Q: Which surface of the cell division inhibitor MinC, from Salmonella enterica, does this 63-residue minibinder cover?

Target: MFRFVPVSAFMAPQCDLIVTSHVSAGAELIADGNIHVYGMMRGRALAGASGDREAQIFCTHLTAELVSIAGVYWLSDKIPAEFYGKAARLRLADNALTVQPLN

Starting binder: SSPTMTLDIDPDDDNPDKIRVKVIVEDKDGKEKVFEGRSKSGSPEDIEELFREAMEKAEEILQ

The predicted pose of the binder on its target:
Amino acid sequence: MFRFVPVSAFMAPQCDLIVTSHVSAGAELIADGNIHVYGMMRGRALAGASGDREAQIFCTHLTAELVSIAGVYWLSDKIPAEFYGKAARLRLADNALTVQPLN
Amino acid sequence: SSPTMTLDIDPDDDNPDKIRVKVIVEDKDGKEKVFEGRSKSGSPEDIEELFREAMEKAEEILQ
Repeated sequence: MFRFVPVSAFMAPQCDLIVTSHVSAGAELIADGNIHVYGMMRGRALAGASGDREAQIFCTHLTAELVSIAGVYWLSDKIPAEFYGKAARLRLADNALTVQPLN
Repeated sequence: SSPTMTLDIDPDDDNPDKIRVKVIVEDKDGKEKVFEGRSKSGSPEDIEELFREAMEKAEEILQ
């Protein structure tokens, strides 16, 4: 059986969200704090949703449709190609999304 | 520093078409509360109902 977060939205108000499974395309994760996805992140991840610019997104396979931190977002076509499908850490630096390897 | 919510999803031990969900909420004091549930069937409707219940319970724990 394939494990996945279903297509509906899952919201973590005032906390960090940790997901230990794959996140399907069309699924949406929203957290006021950080988001960690230990699986394929195929859906949408919105960290720092209440405006926390220090929030970060960590995933083991960056395949997202959208990533956002405090309202600053990339759609999939803005994700640097060398990071697609890779383990990655996203954060804001100087009001812009940045991505770096995990390790 | 922030409270955390962990979402663990596995096939049910007895019926692999069904899903078991565990939501672990840890508050700022380190106190942990857990919701665990199983879908009634493997149907999309029953799985979605499980996740709706899990979210509702997690919100209650966080309040």

A: It covers a strand edge and the hydrophobic patch beside it. The binder's first strand pairs with the backbone of target Asp16, Ile18 and Thr20, while binder Met5, Leu7, Phe51 and Met55 gather around target Phe10. All structures and outcomes here are computed, not measured.

Q: Does predicted binding go down with the replacements P3K, P16Y, E48M and M55Y?

A: Yes, steeply. Binder Pro3, in a loop, lies against target Cys15, and helical Met55 against target Phe10; the other positions contribute little contact. The mutant has no reliable pose, so the cause is unclear.

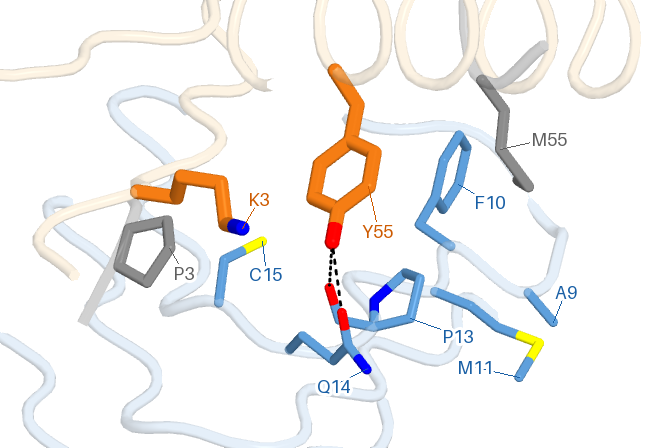
P3K and M55Y near target Phe10 and Cys15, with old side chains gray, new ones orange and target residues blue. Dashes in these pictures mark polar contacts in a single prediction; only those that persist from model to model count as bonds in the text.

Q: Are P3S, I9Y, D17W and F51L an upgrade?

A: No, a large predicted downgrade. Binder Ile9, on the first strand, originally touches target Ser21, and helical Phe51 meets target Pro6 and Phe10. With no dependable pose, the new contacts are unknown.

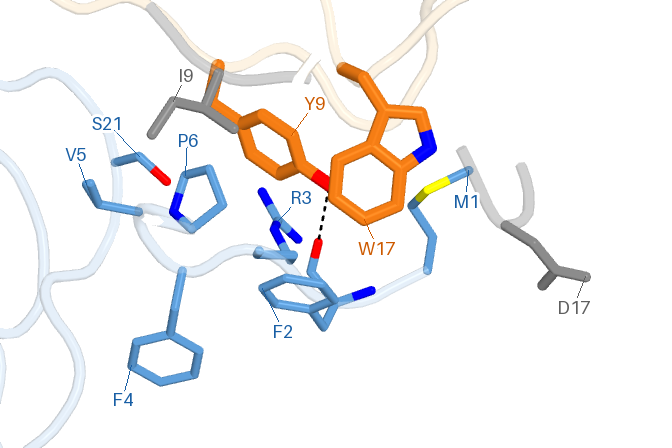
I9Y and D17W near target Met1 and Ser21.

Q: Evaluate the effect of L7A, D8E and M55T on affinity.

A: Predicted affinity decreases. On the binder strand, Ala7 keeps the backbone pairing but loses leucine's contact with target Val19, and Glu8 drops aspartate's hydrogen bond to target Thr20. Binder Thr55 leaves target Phe10 for a hydrogen bond to the Met11 backbone. Thinner hydrophobic packing may contribute.

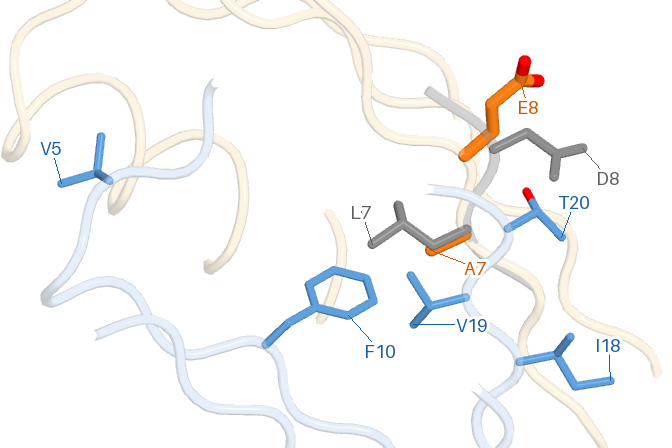
L7A and D8E near target Phe10, Val19 and Thr20.

Q: Does the binder bind better with T6K, I9N and D17E?

A: No, it is predicted to be far worse. Binder Thr6 rests on target Ile18 and binder Ile9 on target Ser21. Both are branched residues suited to strands, which may matter, but the mutant's placement is too uncertain to tell.

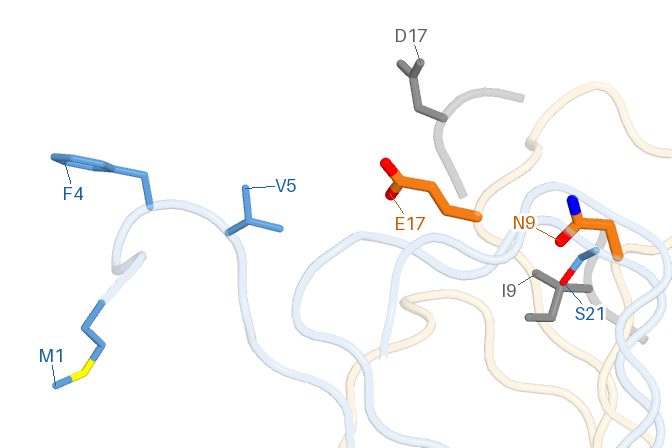
I9N and D17E near target Met1 and Ser21.

Q: True or false: relative to the running best, L7A, D8N, I9Q and K18Y would favor binding.

A: False; they are expected to disfavor it strongly. They alter consecutive binder residues that meet target Val19, Thr20 and Ser21, plus a loop residue grazing target Met1. No trustworthy pose shows what takes over.

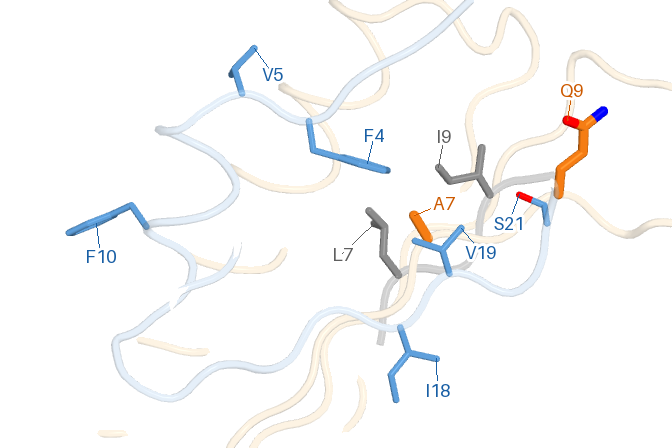
L7A and I9Q near target Phe10, Val19 and Ser21.

Q: How do S2R and M5I affect the thermodynamic favorability of binding?

A: Computed favorability goes up, making this the running best. Binder Ser2, in the terminal loop, only brushes target Asp16, whereas the long, positive Arg2 forms salt bridges with target Asp16 and Asp52. Binder Ile5 retains methionine's contacts with target Phe10, Ala12, Cys15 and Leu17. Charge pairing is a plausible cause, though neither replacement is isolated.

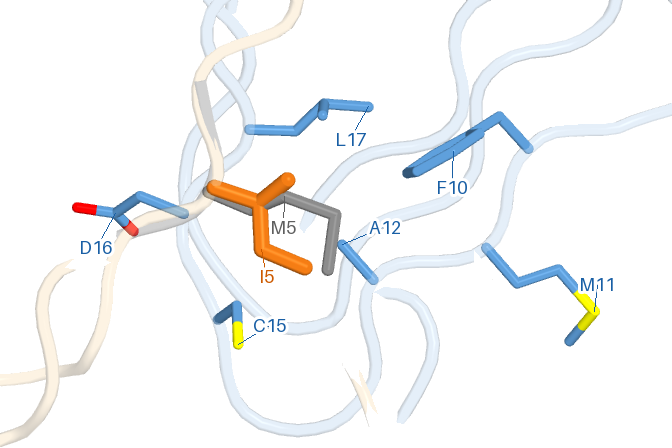
M5I near target Phe10, Ala12, Cys15 and Leu17.

Q: Does binding go down after I9L and M55G?

A: Yes, the prediction falls. Binder position 9 trades target Phe4 for Val5, while Gly55 gives up nearly all of methionine's packing on target Phe10 and Met11. Glycine lacks a side chain and tends to weaken helices, making it the likelier culprit.

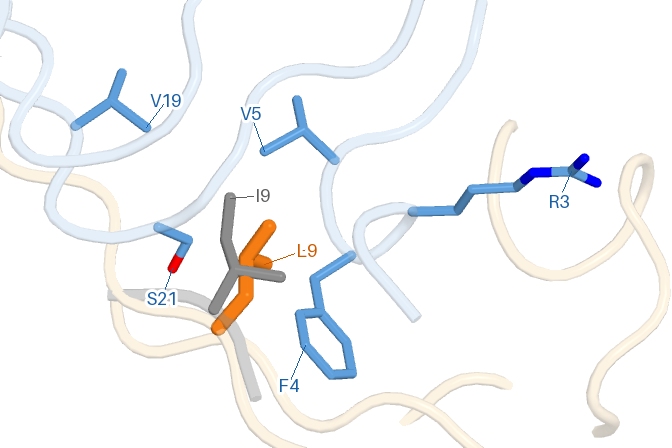
I9L near target Phe4, Val5 and Ser21.

Q: Are D10G, G42L, F51L and E56R an upgrade?

A: Yes, a predicted upgrade, and all carry forward. Binder position 51 shifts from target Val7 and Phe10 to Ser8, and binder Ile9 gains a backbone hydrogen bond to target Ser21. The other replaced positions have no lasting target contact, and the contacts do not clearly explain the gain.

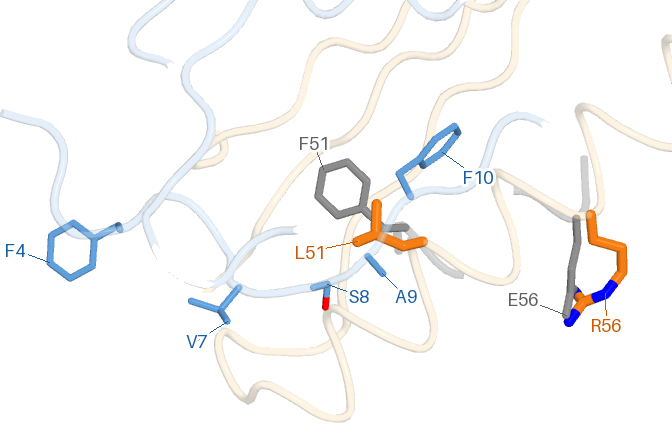
F51L and E56R near target Val7, Ser8 and Phe10.

Q: Evaluate the effect of R2Q, P3F and M55W.

A: Predicted affinity decreases sharply, and the binder shifts. Its neutral Gln2 loses the salt bridges to target Asp16 and Asp52. Binder Phe3 touches target Cys15 and Trp55 extends to target Ala12, but this added packing apparently cannot compensate.

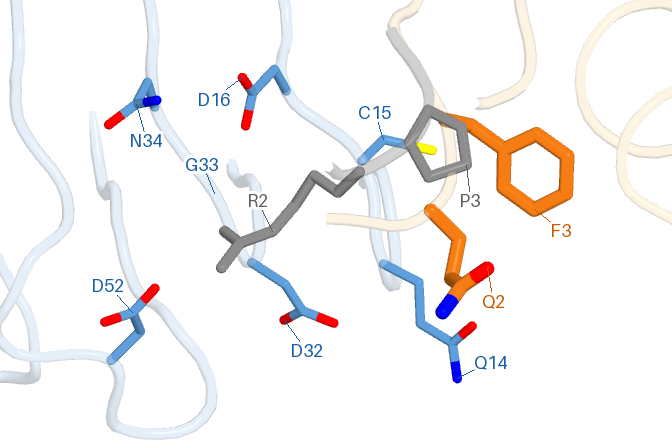
R2Q and P3F near target Cys15, Asp16 and Asp52.

Q: Is binding better with L7V, I9F and L51Y?

A: No, worse in the prediction. Binder Phe9 and Tyr51 both reach target Phe10, but binder Ile5 loses it, and the shorter Val7 no longer meets target Val19. The rings may displace useful packing.

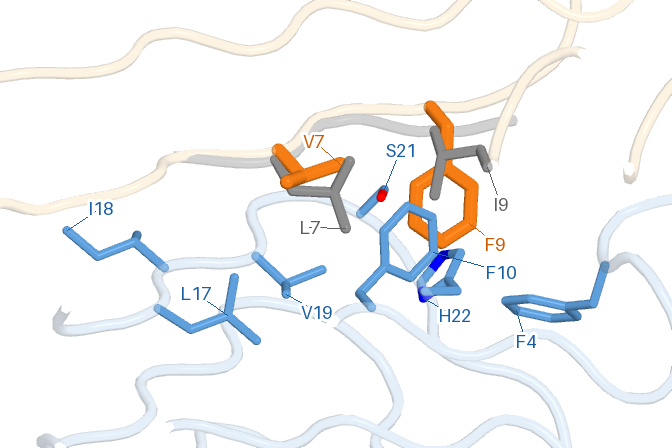
L7V and I9F near target Phe10, Val19 and His22.

Q: True or false: the helix replacements E48R, L51V and A54K would favor binding.

A: False; modelled binding is about the same, so the running best stays. Binder Arg48 adds a hydrogen bond to the target Val7 backbone, Val51 moves from target Ser8 to Phe10, and Lys54 makes no stable contact. Binder Ile5 loses target Phe10 and Ala12, so gains and losses may cancel.

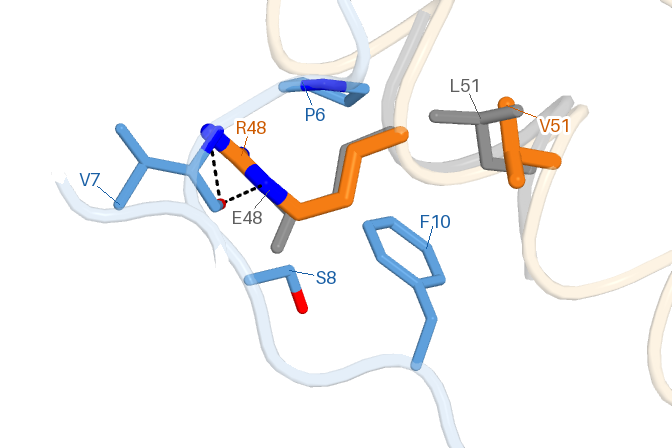
E48R and L51V near target Val7, Ser8 and Phe10, with the old binder laid onto the new pose.

Q: How is favorability affected by L7F, D8N and L51N?

A: It is predicted to go down. Binder Phe7 keeps target Phe10 but exchanges Val19 for Val7. Binder Asn8 bonds to target Thr20, as aspartate does, and Asn51 swaps packing on target Ser8 for a bond to the Pro6 backbone. Polar contacts may be poor substitutes beside this hydrophobic patch.

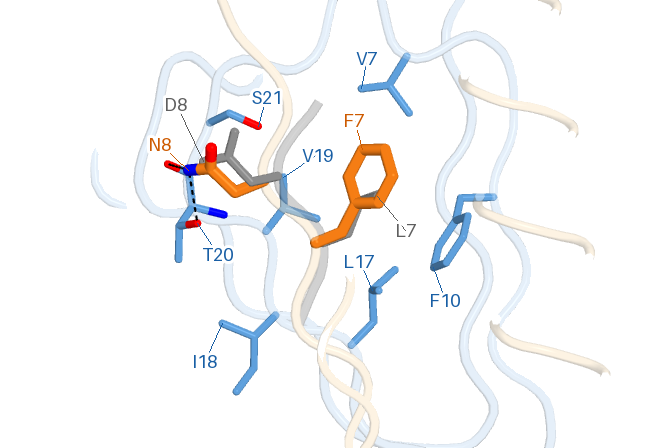
L7F and D8N near target Val7, Phe10 and Thr20.

Q: Does binding go down with I5V and E48Y?

A: Yes, a large drop is predicted. Binder Val5, one carbon shorter, loses target Ala12, while position 48 hardly reaches target Ser8 before or after. Such small contact changes do not explain the size of the drop.

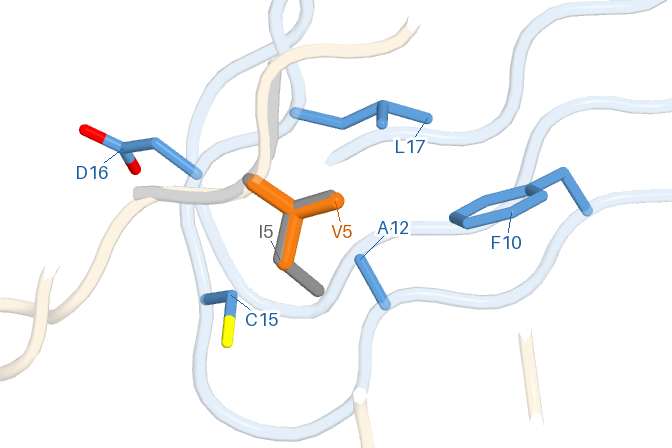
I5V near target Phe10, Ala12 and Leu17.

Q: Are R2Y and I5D an upgrade?

A: No, a severe computed downgrade. Binder Tyr2 still lies against target Gln14, Cys15 and Gly33 but cannot form salt bridges. Binder Asp5 keeps the backbone pairing yet loses target Phe10, Ala12 and Leu17. A charge probably suits that nonpolar site poorly.

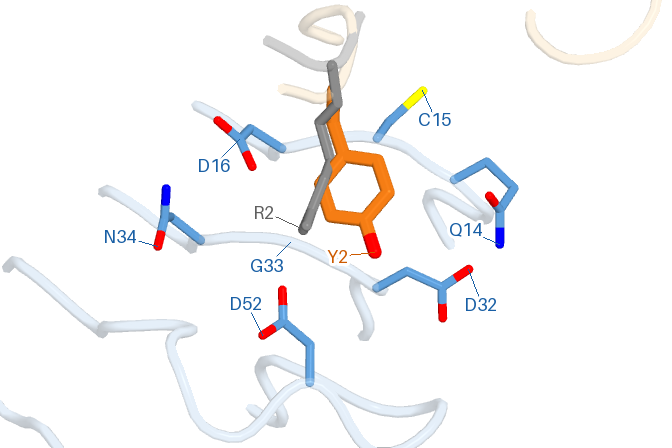
R2Y near target Gln14, Asp16 and Asp52.

Q: Evaluate the effect of T4I, I9L and I19A.

A: Predicted affinity increases, giving a new running best. Binder Ile4 covers target Ile18 as threonine does, but with a better hydrophobic match. Binder Leu9 adds target Phe4, which second-strand position 19 stops grazing. Since I9L also appears in a losing mutant, its own value is uncertain.

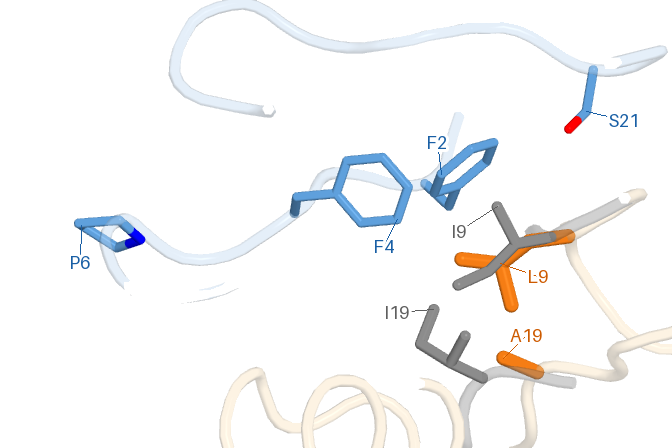
I9L and I19A near target Phe4 and Ser21.

Q: Is binding better with R2Q, P3R, I4F and L51W?

A: No, it is expected to be much worse. Binder Gln2 again forfeits the salt bridges, and Arg3 merely keeps proline's contacts. Binder Phe4 adds target Asp16, while Trp51 leaves target Phe10 for Pro6. The lost charge pairing is a recurring suspect.

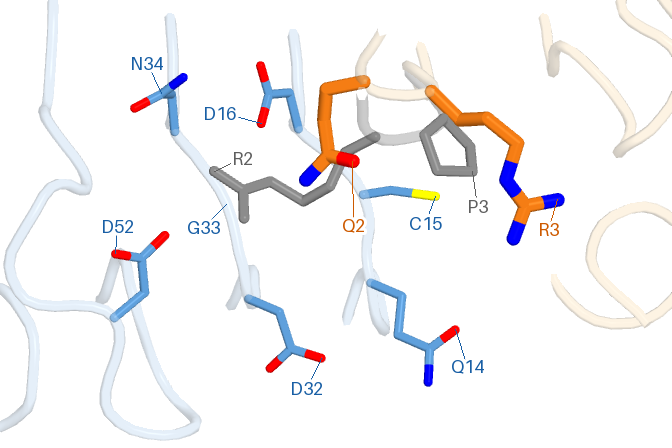
R2Q and P3R near target Cys15, Asp16 and Asp52.

Q: True or false: G37L and M55E would favor binding.

A: True in the prediction, and both are kept. Binder Glu55 loses methionine's contact with target Ala9 but still packs against Phe10 and Met11, and adds a hydrogen bond to the Met11 backbone. Its length may permit both roles. Binder Leu37, on the third strand, stays off the target but could stabilize the fold.

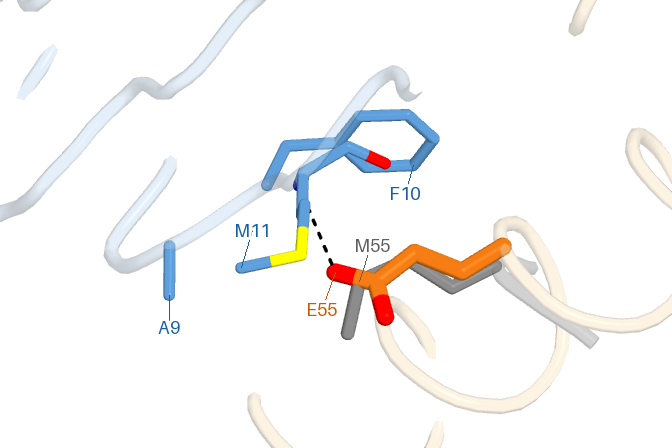
M55E near target Ala9, Phe10 and Met11.

Q: Which design is best overall?

A: That last mutant, with a confidently modelled interface and far better predicted binding than the start: SRPIITLDLGPDDDNPDKARVKVIVEDKDGKEKVFELRSKSLSPEDIEELLREAERKAEEILQ

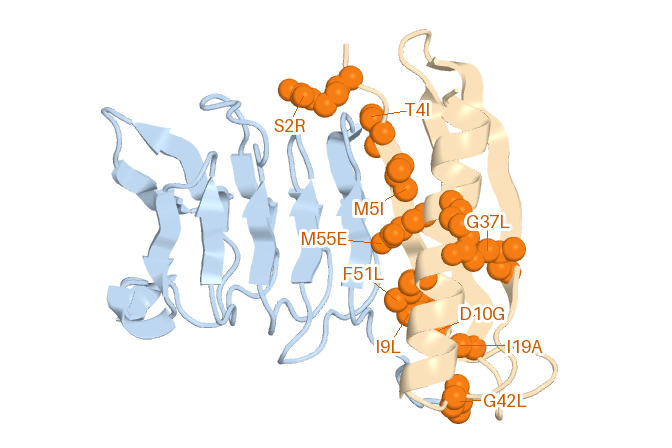
The final complex, target pale blue and binder pale orange, with side chains that differ from the start as orange spheres.

Q: What does this target want from a binder?

A: The predictions favor a strand paired with target Asp16, Ile18 and Thr20, led by an arginine at binder position 2 that reaches target Asp16 and Asp52. They favor aliphatic side chains along it: binder Ile4 over target Ile18, Ile5 and Leu7 against target Phe10 and Leu17, and Leu9 near target Val5 and Val7. From the helix, they favor binder Leu51 beside target Val7, and Glu55 packing on target Phe10 while bonding to the Met11 backbone.

They disfavor mutants that remove binder Arg2, shrink or charge Ile5, replace Pro3 or Leu7, make position 9 polar or aromatic, or put glycine or a large ring at 55. Because replacements come in groups, each of these preferences remains an inference.